# Shaping a minibinder against Nodulation protein L

The starting design is a 72-residue, three-helix minibinder that lies across Nodulation protein L.

Target sequence: MKKESKSNKKKLITKLSARSTPAPTTNRDIFTRDLEGELVDMNDPECEKILAVIRETIKLTHKFNSGAHSPKKSRKLFSKIIGQKLDDKSWIIPPFYVDFGKNIRVGKNFFMNQACTFMDRGGITIGDDVFIAPKVCLTTINHDFDPYNRQATFCKPIVIGNRVWIGINVTICPGVTIGDNAIIAAGSVVTKDVPENAIVGGNPARVLKMLEFE

Starting binder sequence: GSDDDDDGADEEENLEFMLKVARRWLPRRREVAKQLDGLTDEEQYLILDGDGDPYFQELLRMAAELEAAEES

The binder's first helix runs from the target's Pro71 past Trp91, Phe111, Phe131 and Trp165 to Phe213. Its second helix and flanking loops form backbone hydrogen bonds with the target's Lys209, Ala186 and Ile168, while the third helix returns to Trp91.

Every structure and binding effect here is a computer prediction, not a measurement. Each variant is built on, and compared with, the best design so far, called the template. Edits always refer to binder residues.

## 1. Positions 35 and 36

What do p.Gln35Glu and p.Leu36Phe do together? They are predicted to diminish binding sharply, leaving no reliable pose. In the template, Gln35 rests against the target's Leu211 and hydrogen-bonds with Lys209 and the backbone of Glu212, while Leu36 only grazes Ile199. A negative charge near Glu212 may be unwelcome, but the added ring could also be responsible.

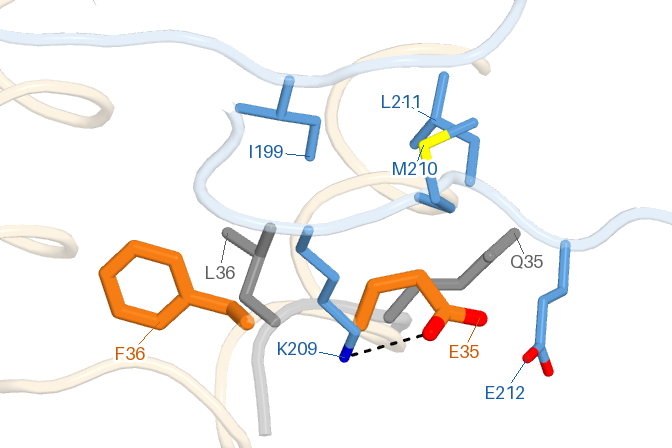
Edits p.Gln35Glu and p.Leu36Phe near Ile199 and Lys209 to Glu212, with old side chains gray, new ones orange and target residues blue. In every panel, a dashed line is a polar contact in that particular model; the discussion ignores those that don't recur across predictions.

## 2. Positions 36 and 56

How does p.Leu36Glu fare with p.Phe56Pro? By the model, this variant is far less likely to bind, and its placement is uncertain. Phe56 normally lies against the target's Trp91, Phe111 and Phe131. Proline removes that ring and may distort the third helix, though its effect cannot be separated from the new charge at 36.

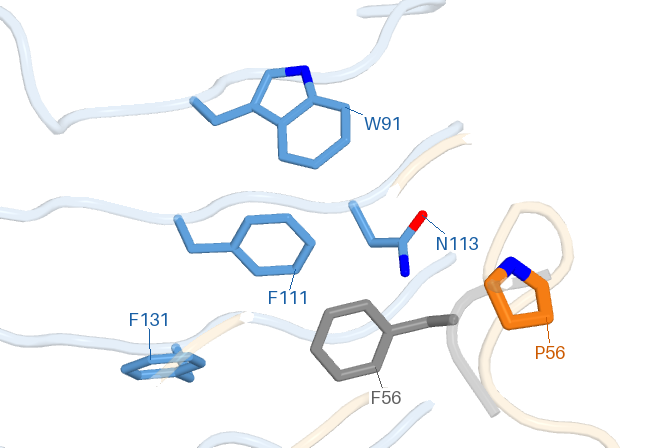
Edit p.Phe56Pro with target Trp91, Phe111, Asn113 and Phe131.

## 3. Positions 14 and 19

What follows from p.Asn14Asp and p.Leu19Ile? The pair is predicted to boost binding and enters the template. Asp14 keeps asparagine's contact with the target's Pro71 but drops Ser70, and neither side chain at 19 touches the target steadily. These contacts do not explain the gain.

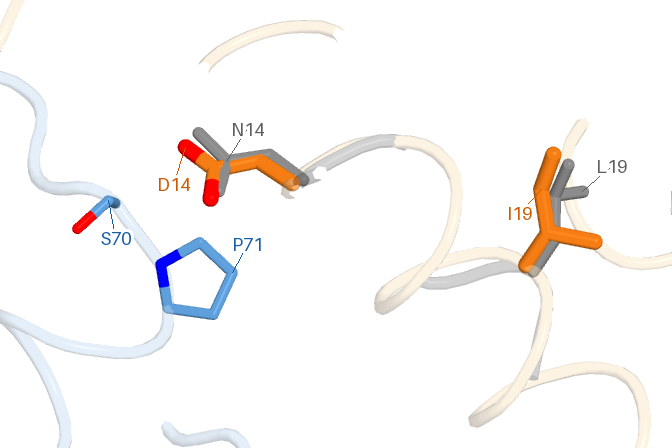
Edits p.Asn14Asp and p.Leu19Ile with target Ser70 and Pro71.

## 4. Positions 18 and 21

Does the first helix accept p.Met18Ile and p.Val21Ile? Binding becomes much less likely, by the model. Position 18 still meets the target's Pro71 and Trp91, and 21 still meets Trp91 and Phe111, but the binder's Phe56 and Leu59 both lose Trp91. The altered shapes may disturb how two helices share that ring.

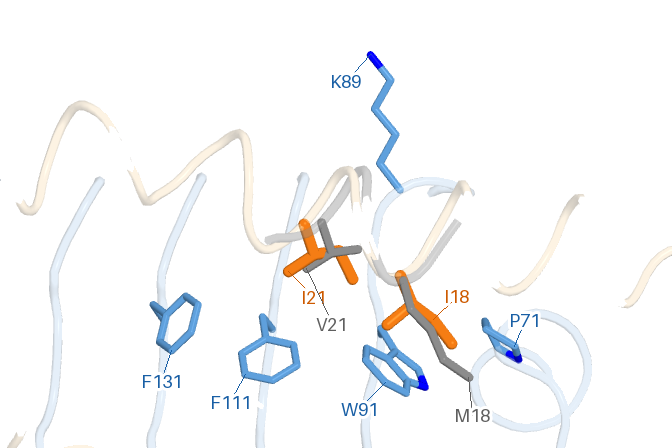
Edits p.Val21Ile and p.Met18Ile with target Pro71, Trp91 and Phe111.

## 5. Positions 14 and 50

What about p.Asp14Tyr with p.Gly50Ala? The model expects greatly diminished binding and finds no dependable pose. The template's Asp14 touches the target's Pro71, and Gly50 bonds backbone to backbone with Ile168. Both edits add bulk, and either might crowd its site.

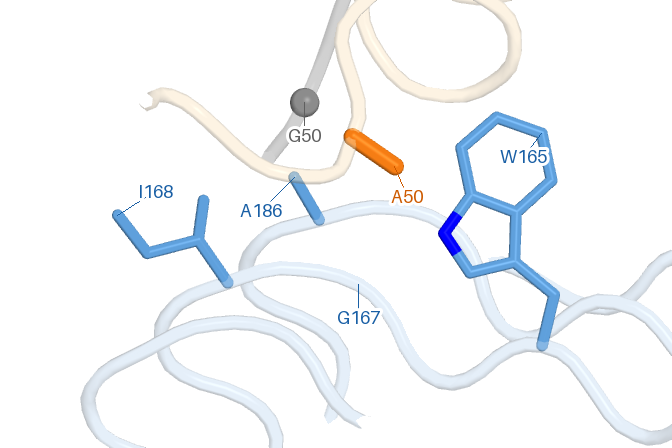
Edit p.Gly50Ala with target Trp165, Gly167, Ile168 and Ala186.

## 6. Positions 25 and 28

What happens with p.Trp25Gln and p.Arg28Phe? This variant is more likely to bind, by the model, and both edits carry forward. Gln25 keeps the target's Phe131 but releases Trp165. Phe28 trades arginine's contacts with Arg163 for Trp165, Asn181, Ile183 and Phe213, a largely nonpolar pocket that plausibly suits a ring. The binder's Asp51 also gains a hydrogen bond to Trp165, and its Glu43 a salt bridge with Arg206.

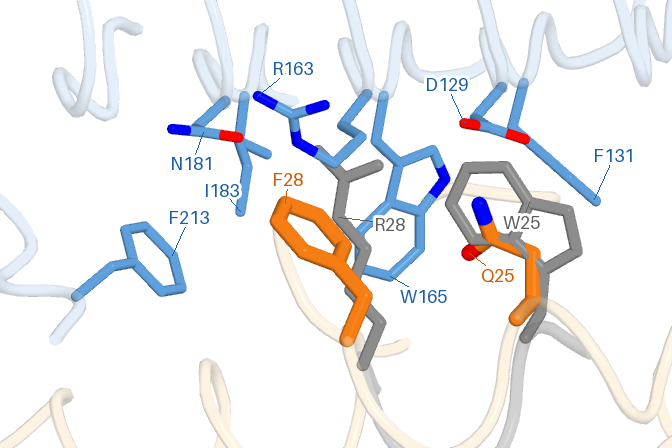
Edits p.Arg28Phe and p.Trp25Gln with target Phe131, Arg163, Trp165, Ile183 and Phe213.

## 7. Positions 45 and 56

Where do p.Tyr45Asp and p.Phe56Ile lead? A boost in binding is predicted, so both join the template. Position 45 has no lasting target contact before or after. Ile56 touches the target's Phe111 and Phe131 as phenylalanine did, suggesting that an aliphatic side chain suffices, and the binder's Asp51 now also leans on Trp165. Which edit helps is unresolved.

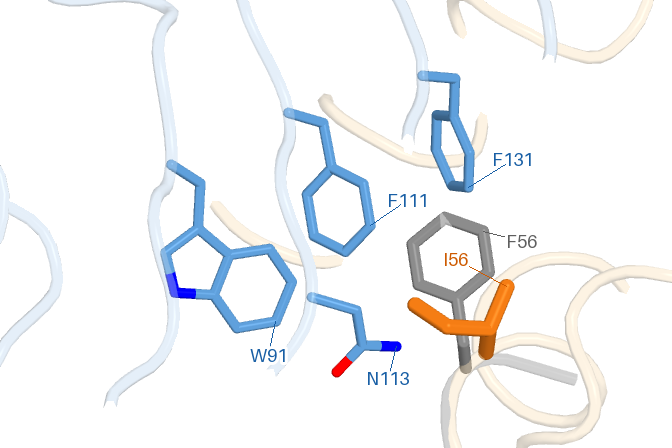
Edit p.Phe56Ile with target Trp91, Phe111 and Phe131.

## 8. Positions 5 and 56

How do p.Asp5Glu and p.Ile56Lys compare? Together they greatly diminish predicted binding. Glu5 loses aspartate's salt bridge with the target's Lys76 and only brushes Lys73. Lys56 leaves Phe131 and scarcely reaches Phe111, probably because a charge suits this oily patch poorly. The binder's Arg24 also stops resting on Asn109.

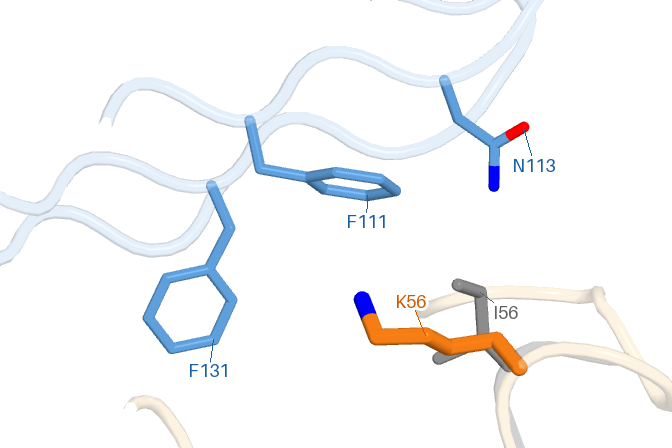
Edit p.Ile56Lys with target Phe111, Asn113 and Phe131.

## 9. Positions 28 and 43

What comes of p.Phe28Arg with p.Glu43Tyr? By the model, the variant is less likely to bind. Arg28 hydrogen-bonds to the backbones of the target's Arg163 and Asn181 but gives up Trp165 and Ile183, perhaps a poor exchange. Tyr43 keeps Leu208 and adds Gly201, while the binder's Leu39 loses Lys209.

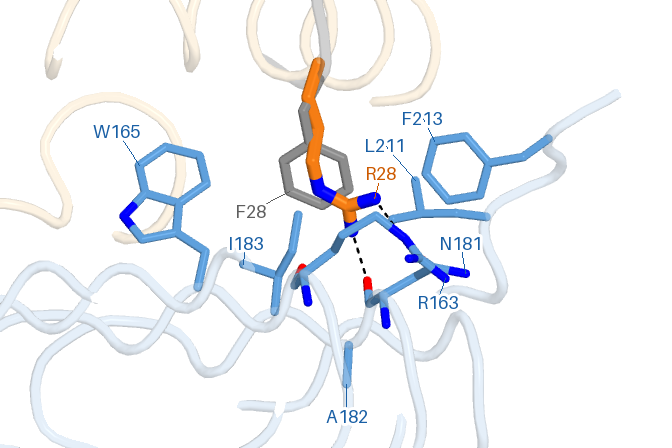
Edit p.Phe28Arg with target Arg163, Trp165, Asn181, Ile183 and Phe213.

## 10. Positions 35 and 52

Is there room for p.Gln35Leu and p.Gly52Lys? Predicted binding falls steeply, with no trustworthy pose. Leucine lacks the amide that Gln35 can offer the target's Glu212 backbone, and glutamate, tried earlier, cannot donate that hydrogen bond either. However, Gly52 only skims Ile168, and replacing it may separately restrict the loop.

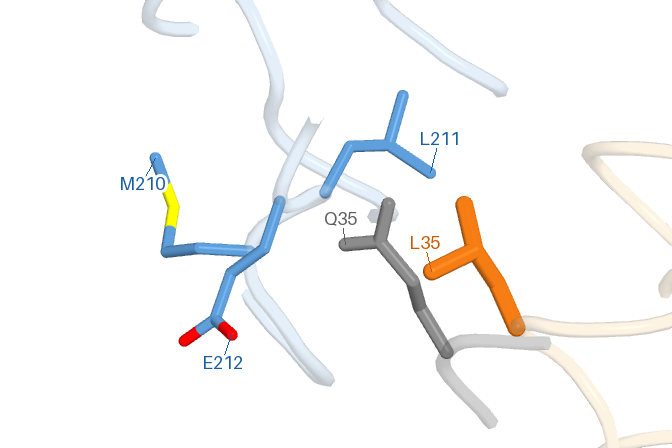
Edit p.Gln35Leu with target Met210, Leu211 and Glu212.

## 11. Positions 36 and 50

What results from p.Leu36Tyr and p.Gly50Leu? They make binding far less likely, by the model. Tyr36 loses leucine's faint contact with the target's Ile199. Leu50 keeps the Ile168 backbone bond and adds Trp165, Gly167 and Ala185. Yet the binder's Gln35 and Asp37 lose their backbone bonds to Lys209, and Leu46 no longer nestles against Ala186. Extra bulk may lever this stretch away.

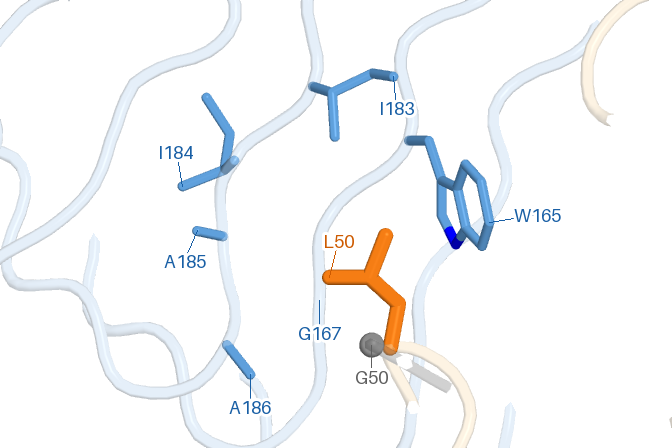
Edit p.Gly50Leu with target Trp165, Gly167, Ala185 and Ala186.

## 12. Positions 51 and 56

What is the effect of p.Asp51Asn and p.Ile56Met? They are predicted to diminish binding. Met56 retains the target's Phe111 and Phe131, but Asn51 shifts to Ile168, abandoning aspartate's hydrogen bond and packing with Trp165. The binder's Glu43 also loses Leu208. A carboxylate may be the better partner for tryptophan's ring NH, although methionine could contribute to the decline.

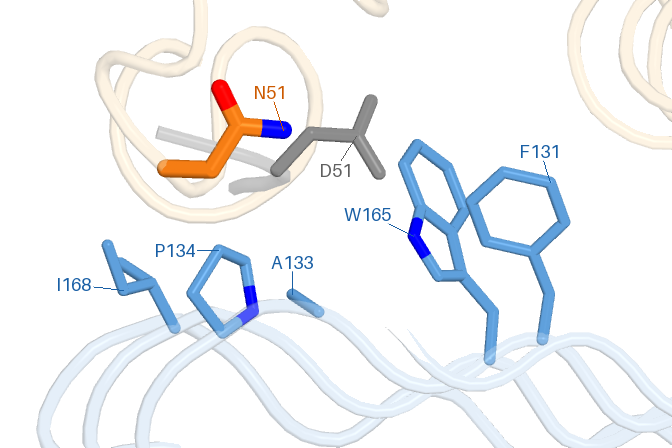
Edit p.Asp51Asn with target Phe131, Trp165 and Ile168.

## 13. Positions 21 and 51

How does the interface take p.Val21Arg and p.Asp51Ile? The model rates this variant much less likely to bind. Arg21 keeps the target's Trp91 and Phe111 and adds hydrogen bonds to Lys89 and Asn109, but apparently displaces the binder's Arg24, which loses contacts with both. Ile51 swaps Trp165 for Phe131 and cannot supply aspartate's hydrogen bond.

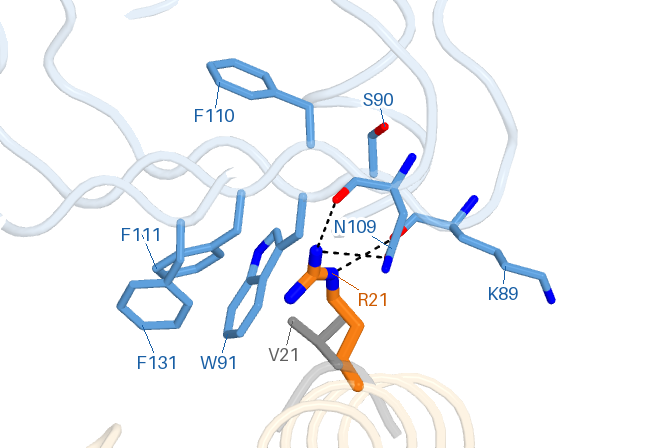
Edit p.Val21Arg with target Lys89, Trp91, Asn109 and Phe111.

## 14. Positions 7 and 47

What changes with p.Asp7Asn and p.Ile47Gly? A large drop in binding is predicted. Position 7 makes no stable target contact either way. Gly47 loses isoleucine's hold on the target's Ile199 and only grazes Ile168 and Ala186. The binder's Leu48 gains Ile183, but the Ile168 and Trp165 hydrogen bonds of Gly50 and Asp51 disappear, suggesting that Ile47 helps position the following loop.

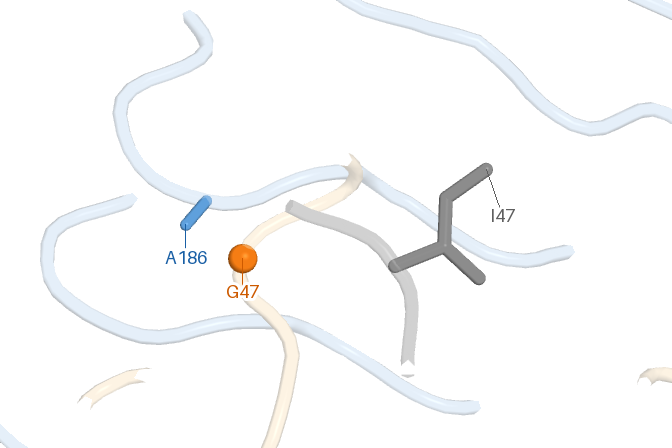
Edit p.Ile47Gly with target Ala186, the old binder overlaid on the new pose.

## 15. Positions 28 and 51

How do p.Phe28Arg and p.Asp51Asn behave together? Binding is far less likely, by the model. Arg28 again exchanges the target's Trp165 and Ile183 for backbone hydrogen bonds, with its charge close to the like-charged Arg163. Asn51 merely brushes Phe131, Ala133 and Trp165, and the binder's Ile56 loses Phe131. Loosening two holds on Trp165 at once may explain the size of the loss.

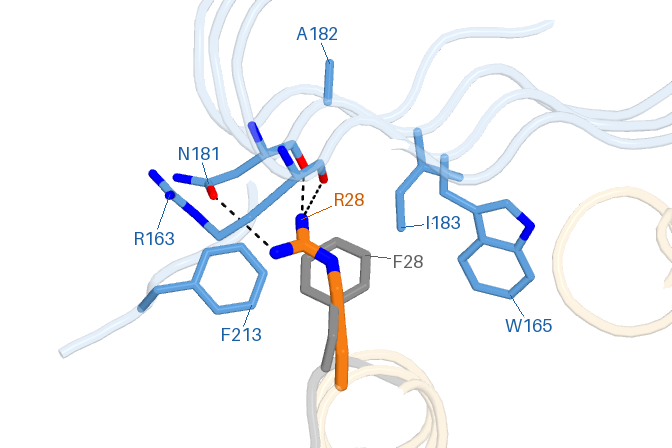
Edit p.Phe28Arg with target Arg163, Trp165, Ile183 and Phe213.

## What this target wants

The best design is variant 7, carrying p.Asn14Asp, p.Leu19Ile, p.Trp25Gln, p.Arg28Phe, p.Tyr45Asp and p.Phe56Ile. By the model, it is far more likely to bind than the start, and its interface is confidently predicted.

Final binder sequence: GSDDDDDGADEEEDLEFMIKVARRQLPFRREVAKQLDGLTDEEQDLILDGDGDPYIQELLRMAAELEAAEES

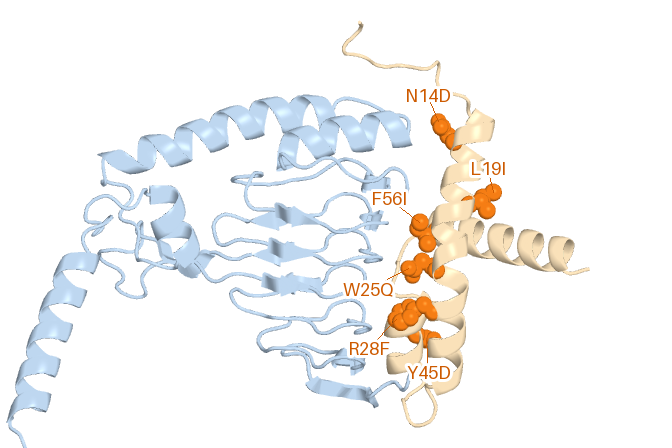
The final complex, with the target pale blue, the binder pale orange and side chains that differ from the start as orange spheres.

Because the edits come in pairs, each preference is an inference. The predictions favor nonpolar binder side chains on the target's nonpolar patches: Phe17, Met18, Val21 and Leu59 around Trp91, Phe28 among Trp165, Ile183 and Phe213, Ile47 on Ile199, and Ile56 against Phe111 and Phe131. They also favor well-placed polar groups: the binder's Gln35 amide at the target's Glu212 backbone, and its Asp51 carboxylate at Trp165. Glycine at 50 appears to let the loop sit close to the target.

The predictions discourage arginine at 21 or 28, lysine or proline at 56, added bulk at 50 and removal of the side chain at 47. They also caution against new contacts that come at the cost of neighboring backbone hydrogen bonds.